The target was a LexA family protein from Lactiplantibacillus.

Target sequence: MKAKRNHEMRDTIFRAWYEYYQASGIGPSYKELMVLTEIGSTSTIHRYINMLAEAGLIRYQPGKPRTVTMTTAGREYLEGMVIHD

Starting antibody Fv, with heavy (HC) and light (LC) chains each numbered sequentially: VH: DVQLQESGPSLVKPSQTLSLTCSVTGDSITYIFWSWIRKFPGNRLEYMGFVTLLGKAYYNPSLKSRISITRDTSKNQYYLDLNSVTTEDTATYYCANANLRYWGQGTLVTVSA VL: DIVLTQSPATLSVTPGNSVSLSCRASQSVYSNLHWYQQKSHESPRLLIKYASTLMSGIPSRFSGSGSGTDFTLSINSVETEDFGMYFCQQNQDDIYTFGGGTKLEIK

Predicted structure:
Amino acid sequence: MKAKRNHEMRDTIFRAWYEYYQASGIGPSYKELMVLTEIGSTSTIHRYINMLAEAGLIRYQPGKPRTVTMTTAGREYLEGMVIHD
Amino acid sequence: DVQLQESGPSLVKPSQTLSLTCSVTGDSITYIFWSWIRKFPGNRLEYMGFVTLLGKAYYNPSLKSRISITRDTSKNQYYLDLNSVTTEDTATYYCANANLRYWGQGTLVTVSA
Amino acid sequence: DIVLTQSPATLSVTPGNSVSLSCRASQSVYSNLHWYQQKSHESPRLLIKYASTLMSGIPSRFSGSGSGTDFTLSINSVETEDFGMYFCQQNQDDIYTFGGGTKLEIK
């Protein structure tokens, strides 16, 4: 139950990141992700970004803005989500 | 609190298929990708490949078409098959999560006539 | 493939002294370089992720530095429990690679 809800929020943030990246050619800042997802703190965004990295879906450089990139698994997963929307 | 456990035979004859199971507890295998790694005598580590959240597998080119990684989400397990083994495949085999934070204890597989 | 070259292959140290272990990548991995310890009969243990981020539960005498191609693991005041193998690993590519390892042993 709790793990399922956390993974749903993780994926919501990942989709918001992807849509921003597709539109702009650069990844959003964590503050921009807060606005896109209506999440109230950057610490919560940080936690989900780390969950994405631990899942093998992204790479990033902690402490450096806009450094998130997709892995092959991440691109595959995002493309699967888009097809099913 | 993720735990991984390798299981399978400890002795395999040359030309046979080495088959191992990784049993995962503490989370669903559908949420991340999952890895196989081996450690040769002499302490060299080799990343063998992974299976993704959607069940697609990706392999180290050094293993070419000899390797297959699959999963069974109903059992929360994923598997390694390595075909046509030789004595050079003698190693300790580990399963691990995507960022290699959590590892199984490892299982030594000896390939010997 | 991204080749990781660790040096030295073996490092002998008296407990209480400090050491540095080197890992050099054949091309830039940015900060996608991670350090592991493996003691006899144990699985690898993640010490440092992203070149310099110390994992929870790892003693503060461990530190990491570097980016791009040159990385260093430092152990300040080595303790007897620190002896074993140390590996670097990159995840800049989807198929990870490891360094050849450095054996840390008692002098």
């Amino acid at each position: 139950m709790k793990a399922k809800r956390n993974h749903e929020m993780r994926d919501t943030i990942f989709r918001a990141w992807y849509e921003y990246y597709q539109a702009s050619g650069i990844g959003p800042s964590y503050k921009e992700l807060m606005v896109l997802t209506e999440i109230g703190s950057t610490s919560t965004i940080h936690r989900y970004i780390n969950m994405l990295a631990e899942a093998g879906l992204i790479r990033y450089q902690p402490g450096k803005p806009r450094t998130v990139t997709m892995t092959t698994a991440g691109r595959e997963y995002l493309e699967g989500m888009v097809i099913h929307d | 609190d993720v735990q991984l456990q390798e299981s399978g035979p400890s002795l395999v004859k040359p030309s046979q298929t080495l088959s191992l199971t990784c049993s995962v507890t503490g989370d669903s295998i559908t949420y991340i990708f999952w890895s196989w790694i081996r450690k040769f005598p002499g302490n060299r580590l080799e990343y063998m490949g992974f299976v993704t959240l959607l069940g697609k597998a990706y392999y180290n080119p050094s293993l070419k078409s000899r390797i297959s990684i699959t999963r069974d989400t109903s059992k929360n397990q994923y598997y390694l098959d390595l075909n046509s083994v030789t004595t050079e495949d003698t190693a300790t085999y580990y399963c691990a999560n995507a960022n290699l934070r959590y590892w199984g204890q490892g299982t030594l597989v000896t390939v010997s006539a | 493939d991204i080749v990781l070259t660790q040096s030295p292959a073996t490092l002998s140290v008296t407990p209480g002294n400090s050491v540095s272990l080197s890992c050099r990548a054949s091309q830039s991995v940015y900060s996608n370089l991670h350090w592991y310890q493996q003691k006899s009969h144990e699985s690898p243990r993640l010490l440092i992720k992203y070149a310099s981020t110390l994992m929870s539960g790892i003693p503060s005498r461990f530190s990491g530095s570097g980016s791009g191609t040159d990385f260093t693991l430092s152990i300040n005041s080595v303790e007897t429990e620190d002896f074993g193998m140390y590996f670097c690993q990159q995840n800049q590519d989807d198929i990870y690679t490891f360094g050849g390892g450095t054996k840390l042993e008692i002098k």

All structures and binding changes here were predicted, and none was measured.

## Step 1: HC F50 and T52

Swapping in HC F50->M and HC T52->D left a much weaker predicted binder. F50 had only grazed target A73, while T52 had packed against target A73 and E76 and hydrogen-bonded to E76. The variant had no reliable pose, but an aspartate facing that glutamate would plausibly be repelled.

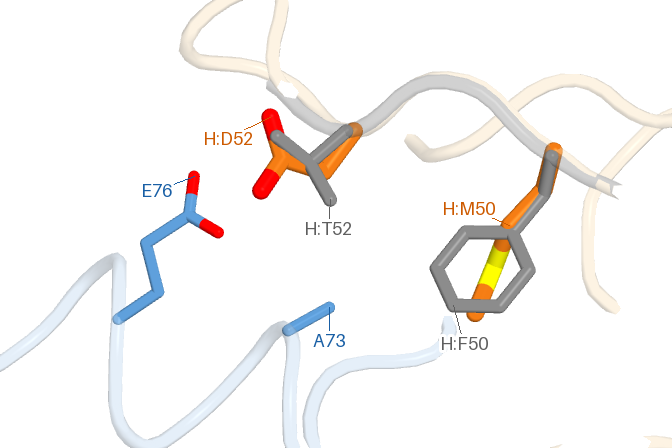
HC T52->D and F50->M overlaid on the parent pose near target A73 and E76, with old side chains gray, new ones orange and target residues blue. Each close-up shows one of several predicted models, with close polar atoms joined by dashes; only those that persist from model to model count as bonds in the text.

## Step 2: HC L53 and LC Y30

Predicted affinity for HC L53->D with LC Y30->G was badly compromised. L53 had rested against target L57 and Y77, and Y30 had brushed target Q61. No dependable pose emerged. Putting a charge on that hydrophobic patch was the likelier problem, though the glycine was not tested separately.

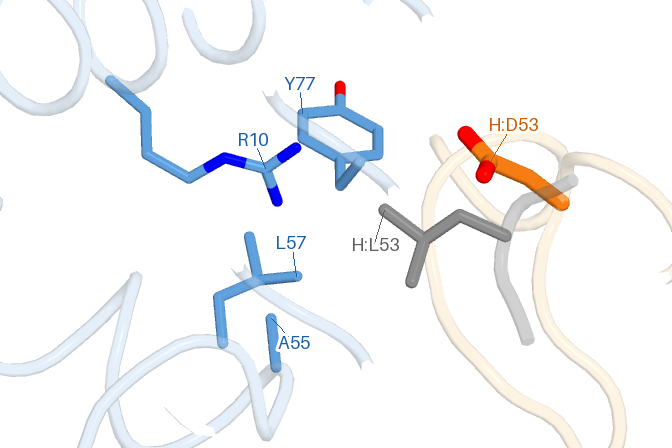
HC L53->D with target R10, A55, L57 and Y77.

## Step 3: HC T52 and LC S31

With HC T52->N and LC S31->D, computed affinity fell far below that of the parent sequence. Both original hydroxyl residues had made hydrogen bonds, T52 to target E76 and S31 to target Q61. Asparagine can donate a hydrogen bond too, but its shape differs from threonine's. The pose was too uncertain to show which site suffered.

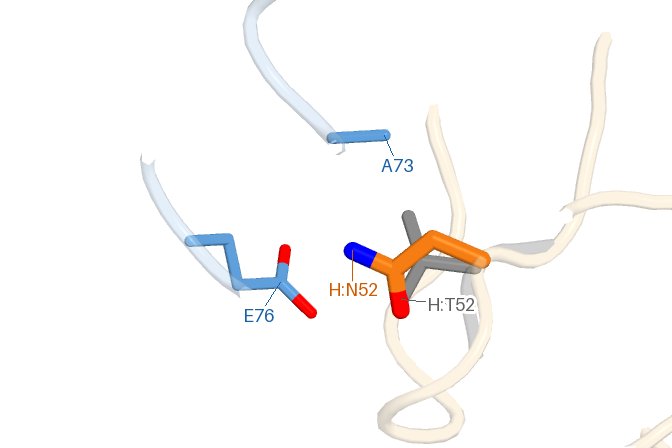
HC T52->N overlaid on the parent pose near target A73 and E76.

## Step 4: LC D93

The bottom line on LC D93->T was improved predicted binding. Old and new side chains alike only skimmed target R59, so direct contact did not explain it. LC Y30 now packed against target Q61, hinting at a small rearrangement of the loops. This mutation entered the parent sequence.

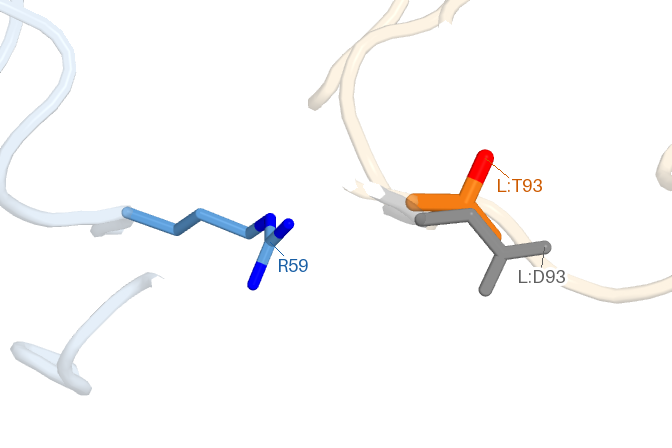
LC D93->T beside target R59.

## Step 5: HC F50

Swapping in HC F50->V made the modelled binder much weaker. Valine lost the phenylalanine's slight touch on target A73. More tellingly, HC T52 and L54 lost contacts with target E76, although HC K56 gained a salt bridge to it. The large ring probably supported CDR-H2, a role that would also fit the methionine result in step 1.

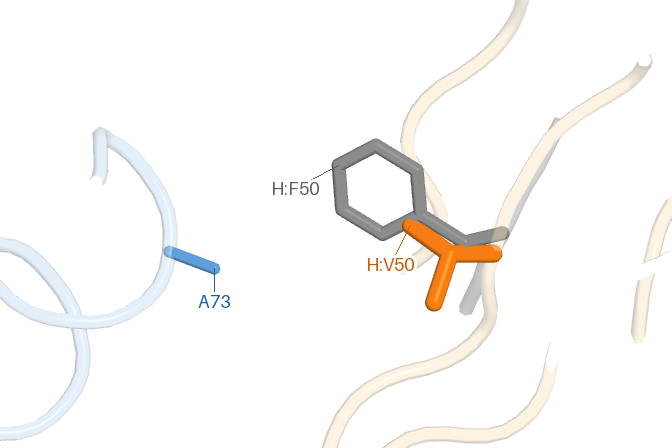
HC F50->V near target A73.

## Step 6: LC N32 and T53

Predicted affinity for LC N32->L with LC T53->R was improved. N32 had only brushed target R59 and Y60, whereas leucine packed against R59. T53 had made no lasting contact, whereas arginine reached target P62. Arginine side chains offer a stretch of hydrocarbon, which could explain both new contacts. LC K49 lost its hydrogen bond to target N50. Both mutations were kept.

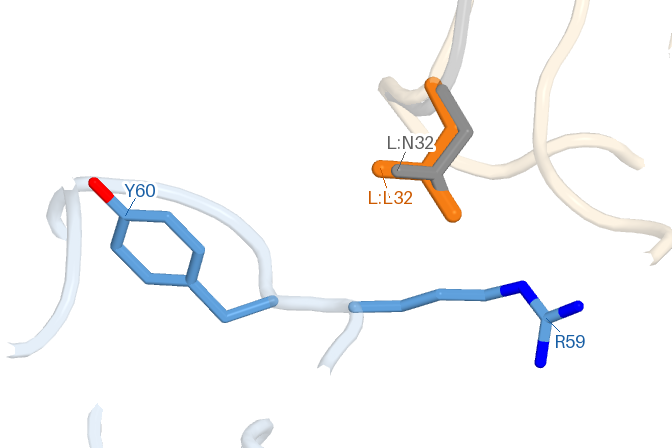
LC N32->L beside target R59 and Y60.

## Step 7: HC Y58 and LC Y50

With HC Y58->K and LC Y50->K, computed affinity dropped far below the parent sequence's. Y58 had packed on target T72 and hydrogen-bonded to target E76, while Y50 had lain against target P62. The variant could not be placed reliably. Flexible lysines were presumably poor substitutes for flat rings, even with an acid nearby.

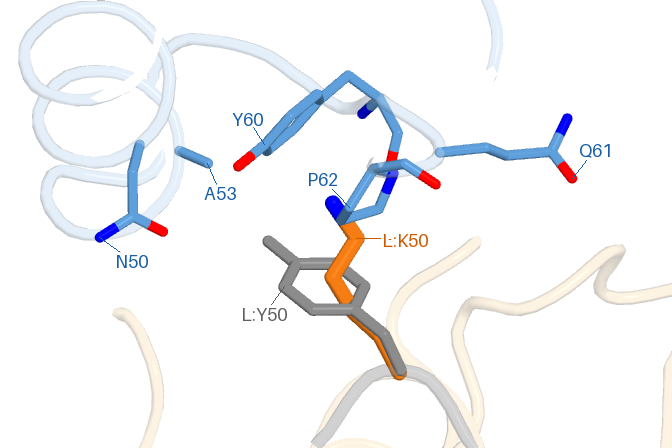
LC Y50->K overlaid on the parent pose near target Y60, Q61 and P62.

## Step 8: HC N99 and LC S31

The bottom line on HC N99->D with LC S31->T was better predicted binding. S31 had by now been only grazing target Q61 and P62, but threonine made two hydrogen bonds with Q61, one involving backbone. D99 packed against target E54 as asparagine had, yet brought like charges together, and LC K49 lost a salt bridge to E54. The threonine was thus the more plausible source of the gain, though neither was isolated. Both were carried forward.

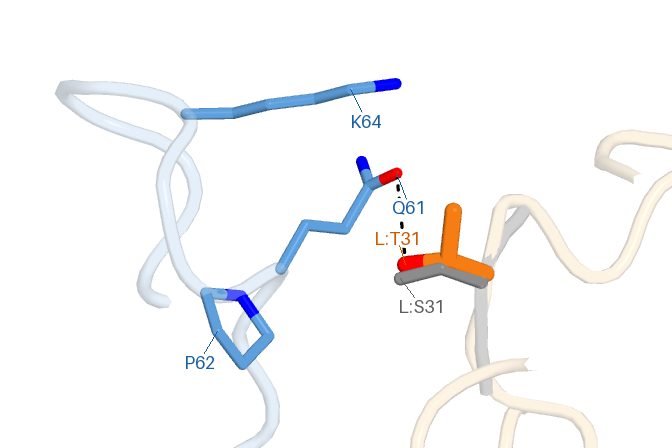
LC S31->T with target Q61, P62 and K64.

## Step 9: HC L54 and A98

Swapping in HC L54->N and HC A98->L left a far weaker predicted binder. L54 had covered target E76 and Y77, while asparagine hardly reached E76. Position 98 moved from target A55 to G56, and CDR-H1 lost its backbone hydrogen bonds to target R10 and A55. The larger leucine may have wedged the surfaces apart, despite some new contacts elsewhere.

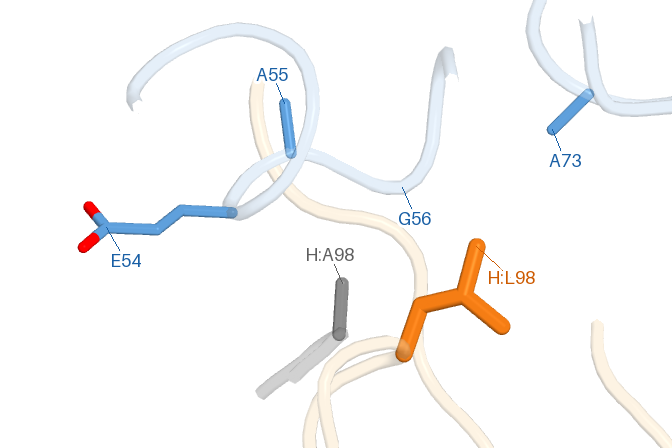
HC A98->L with target E54, A55, G56 and A73.

## Step 10: HC L53 and K56

Predicted affinity for HC L53->F with HC K56->M was compromised. Phenylalanine kept leucine's contact with target Y77 but lost target L57, while methionine packed against target E76 as lysine had, minus the complementary charge. The same two CDR-H1 backbone bonds disappeared. Together with step 2, this suggested that position 53 needed leucine's shape as well as its hydrophobicity.

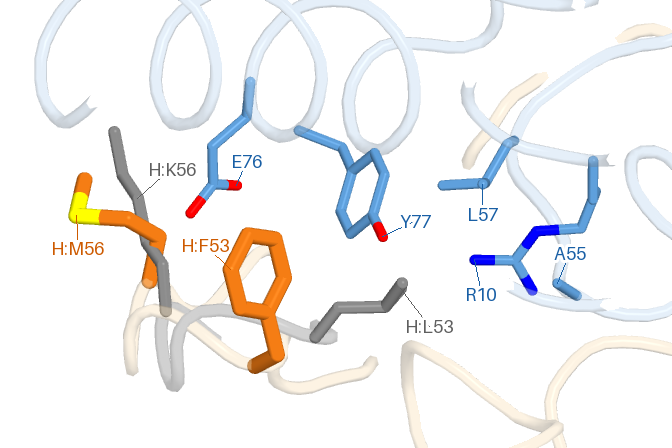
HC L53->F and K56->M with target L57, E76 and Y77.

## Step 11: HC Y31 and LC D94

With HC Y31->R and LC D94->E, computed affinity was far lower than for the parent sequence. Arginine still touched target H7 but lost Y31's backbone hydrogen bond to target R10, perhaps through charge repulsion. Glutamate kept the salt bridge to target R59 and reached target T71, but retained only one of two hydrogen bonds to target T72. LC N91 also lost its backbone bond to R59, so the extra methylene may have distorted a close fit.

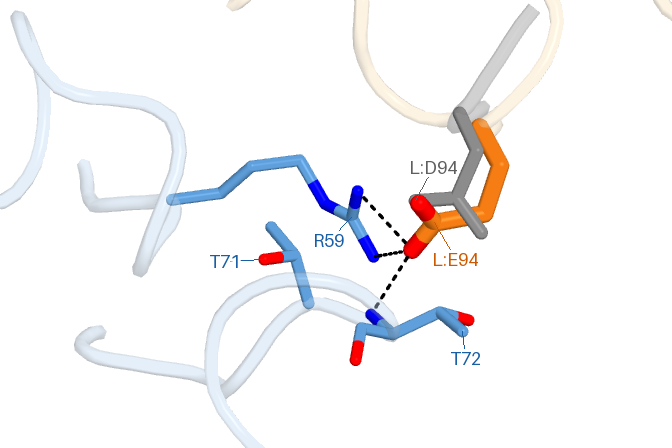
LC D94->E with target R59, T71 and T72.

## Step 12: HC T52 and L54

The bottom line on HC T52->H with HC L54->R was poorer predicted binding. Histidine hydrogen-bonded to the backbone of target A73, and arginine to that of target Y77 while reaching target G80. Both gave up their predecessors' contacts with target E76. The new bonds, including a salt bridge from HC K56 to E76, apparently did not make up for that.

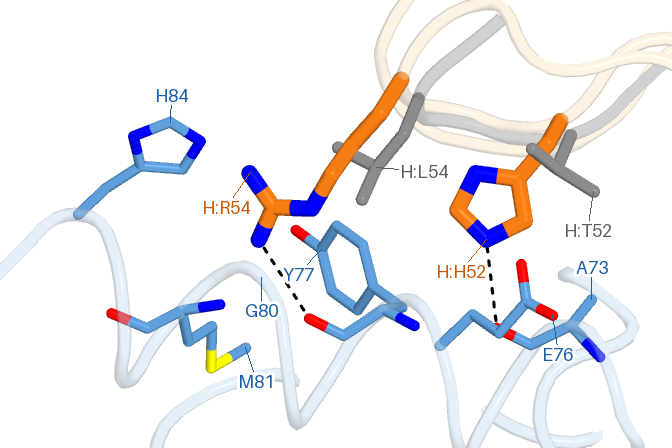
HC L54->R and T52->H with target A73, E76, Y77 and G80.

## Step 13: HC T52 and LC T93

Swapping in HC T52->I and LC T93->L gave a much weaker modelled binder. L93 only skimmed target R59, as threonine had. I52 still packed against target A73 and E76 but had no hydroxyl to bond with E76. The CDR-H1 backbone bonds were lost too, as was HC L53's contact with target L57. A small hydrogen-bond donor seemed best at 52, although every replacement came with a second mutation.

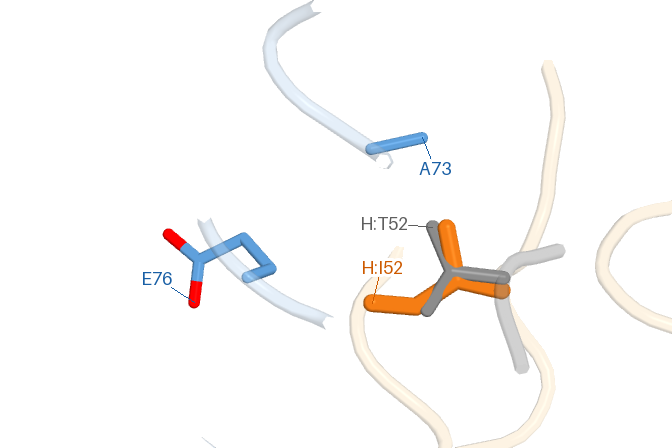
HC T52->I beside target A73 and E76.

## Step 14: HC I32 and LC R53

Predicted affinity for HC I32->F with LC R53->K was reduced. Phenylalanine kept the contact with target A55 and added target H7, which also gained a hydrogen bond from HC D27. Lysine lost arginine's hold on target P62, and LC T31 lost its backbone bond to target Q61. The gains on one side may have pulled the other out of position.

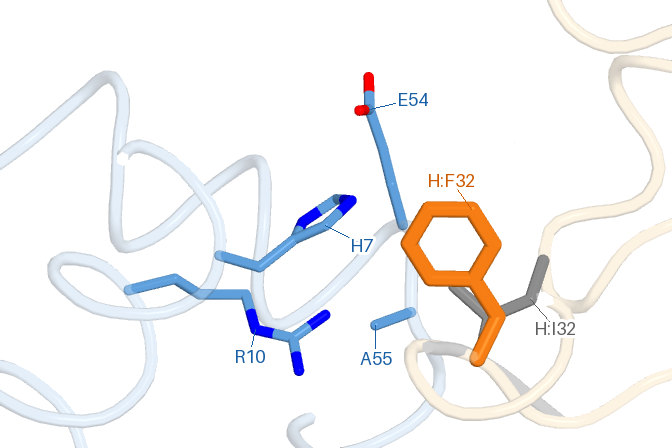
HC I32->F with target H7, R10, E54 and A55.

## Step 15: LC Y30 and R53

With LC Y30->L and LC R53->T, computed affinity roughly matched the parent sequence, which was retained. Leucine packed against target Q61 as tyrosine had, while threonine lost the contact with target P62. Unless the two effects cancelled, that arginine contact mattered little, so its loss alone probably did not explain step 14.

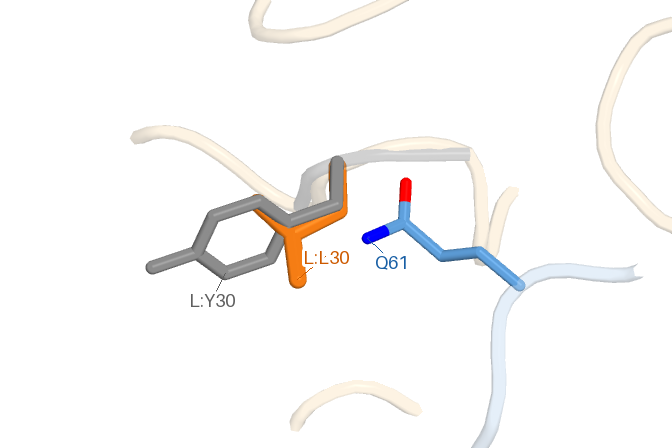
LC Y30->L beside target Q61.

## The resulting design

The best design came from step 8 and carried HC N99->D with LC S31->T, N32->L, T53->R and D93->T. It had a confidently modelled interface and far better predicted binding than the start.

Final sequence: VH: DVQLQESGPSLVKPSQTLSLTCSVTGDSITYIFWSWIRKFPGNRLEYMGFVTLLGKAYYNPSLKSRISITRDTSKNQYYLDLNSVTTEDTATYYCANADLRYWGQGTLVTVSA VL: DIVLTQSPATLSVTPGNSVSLSCRASQSVYTLLHWYQQKSHESPRLLIKYASRLMSGIPSRFSGSGSGTDFTLSINSVETEDFGMYFCQQNQTDIYTFGGGTKLEIK

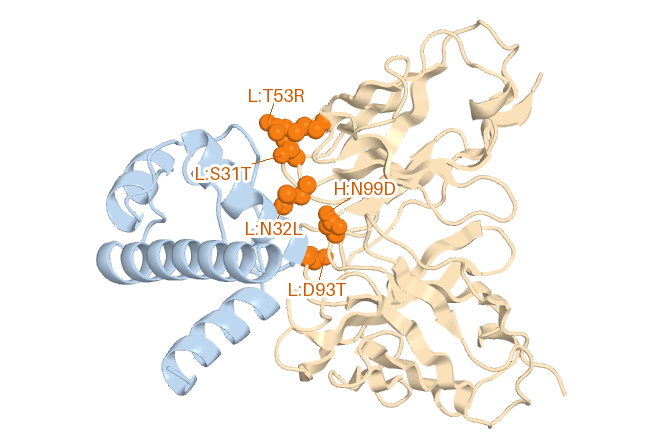
The final complex, with the target pale blue, the binder pale orange and the changed side chains as orange spheres.

## What this target wanted

Against the target helix bearing A73, E76 and Y77, the predictions favored the original CDR-H2: a small hydroxyl at HC 52, leucines at HC 53 and 54, tyrosine at HC 58 and a supporting phenylalanine at HC 50. They also favored intact backbone bonds from HC Y31 and F33 to target R10 and A55, with a small residue at HC 98.

The predicted gains centered on the light chain, along target R59 to P62. The preferred set was threonine at LC 31 for hydrogen bonding, leucine at LC 32 and tyrosine at LC 50 for packing, threonine at LC 93, and a short acid at LC 94 linking target R59 and T72. LC 30 and 53 looked more forgiving.

The predictions argued against acids facing target E76 or the L57/Y77 patch, lysines replacing interface tyrosines, and extra bulk near target A55. Most of these lessons came from paired mutations, so individual preferences remained inferences.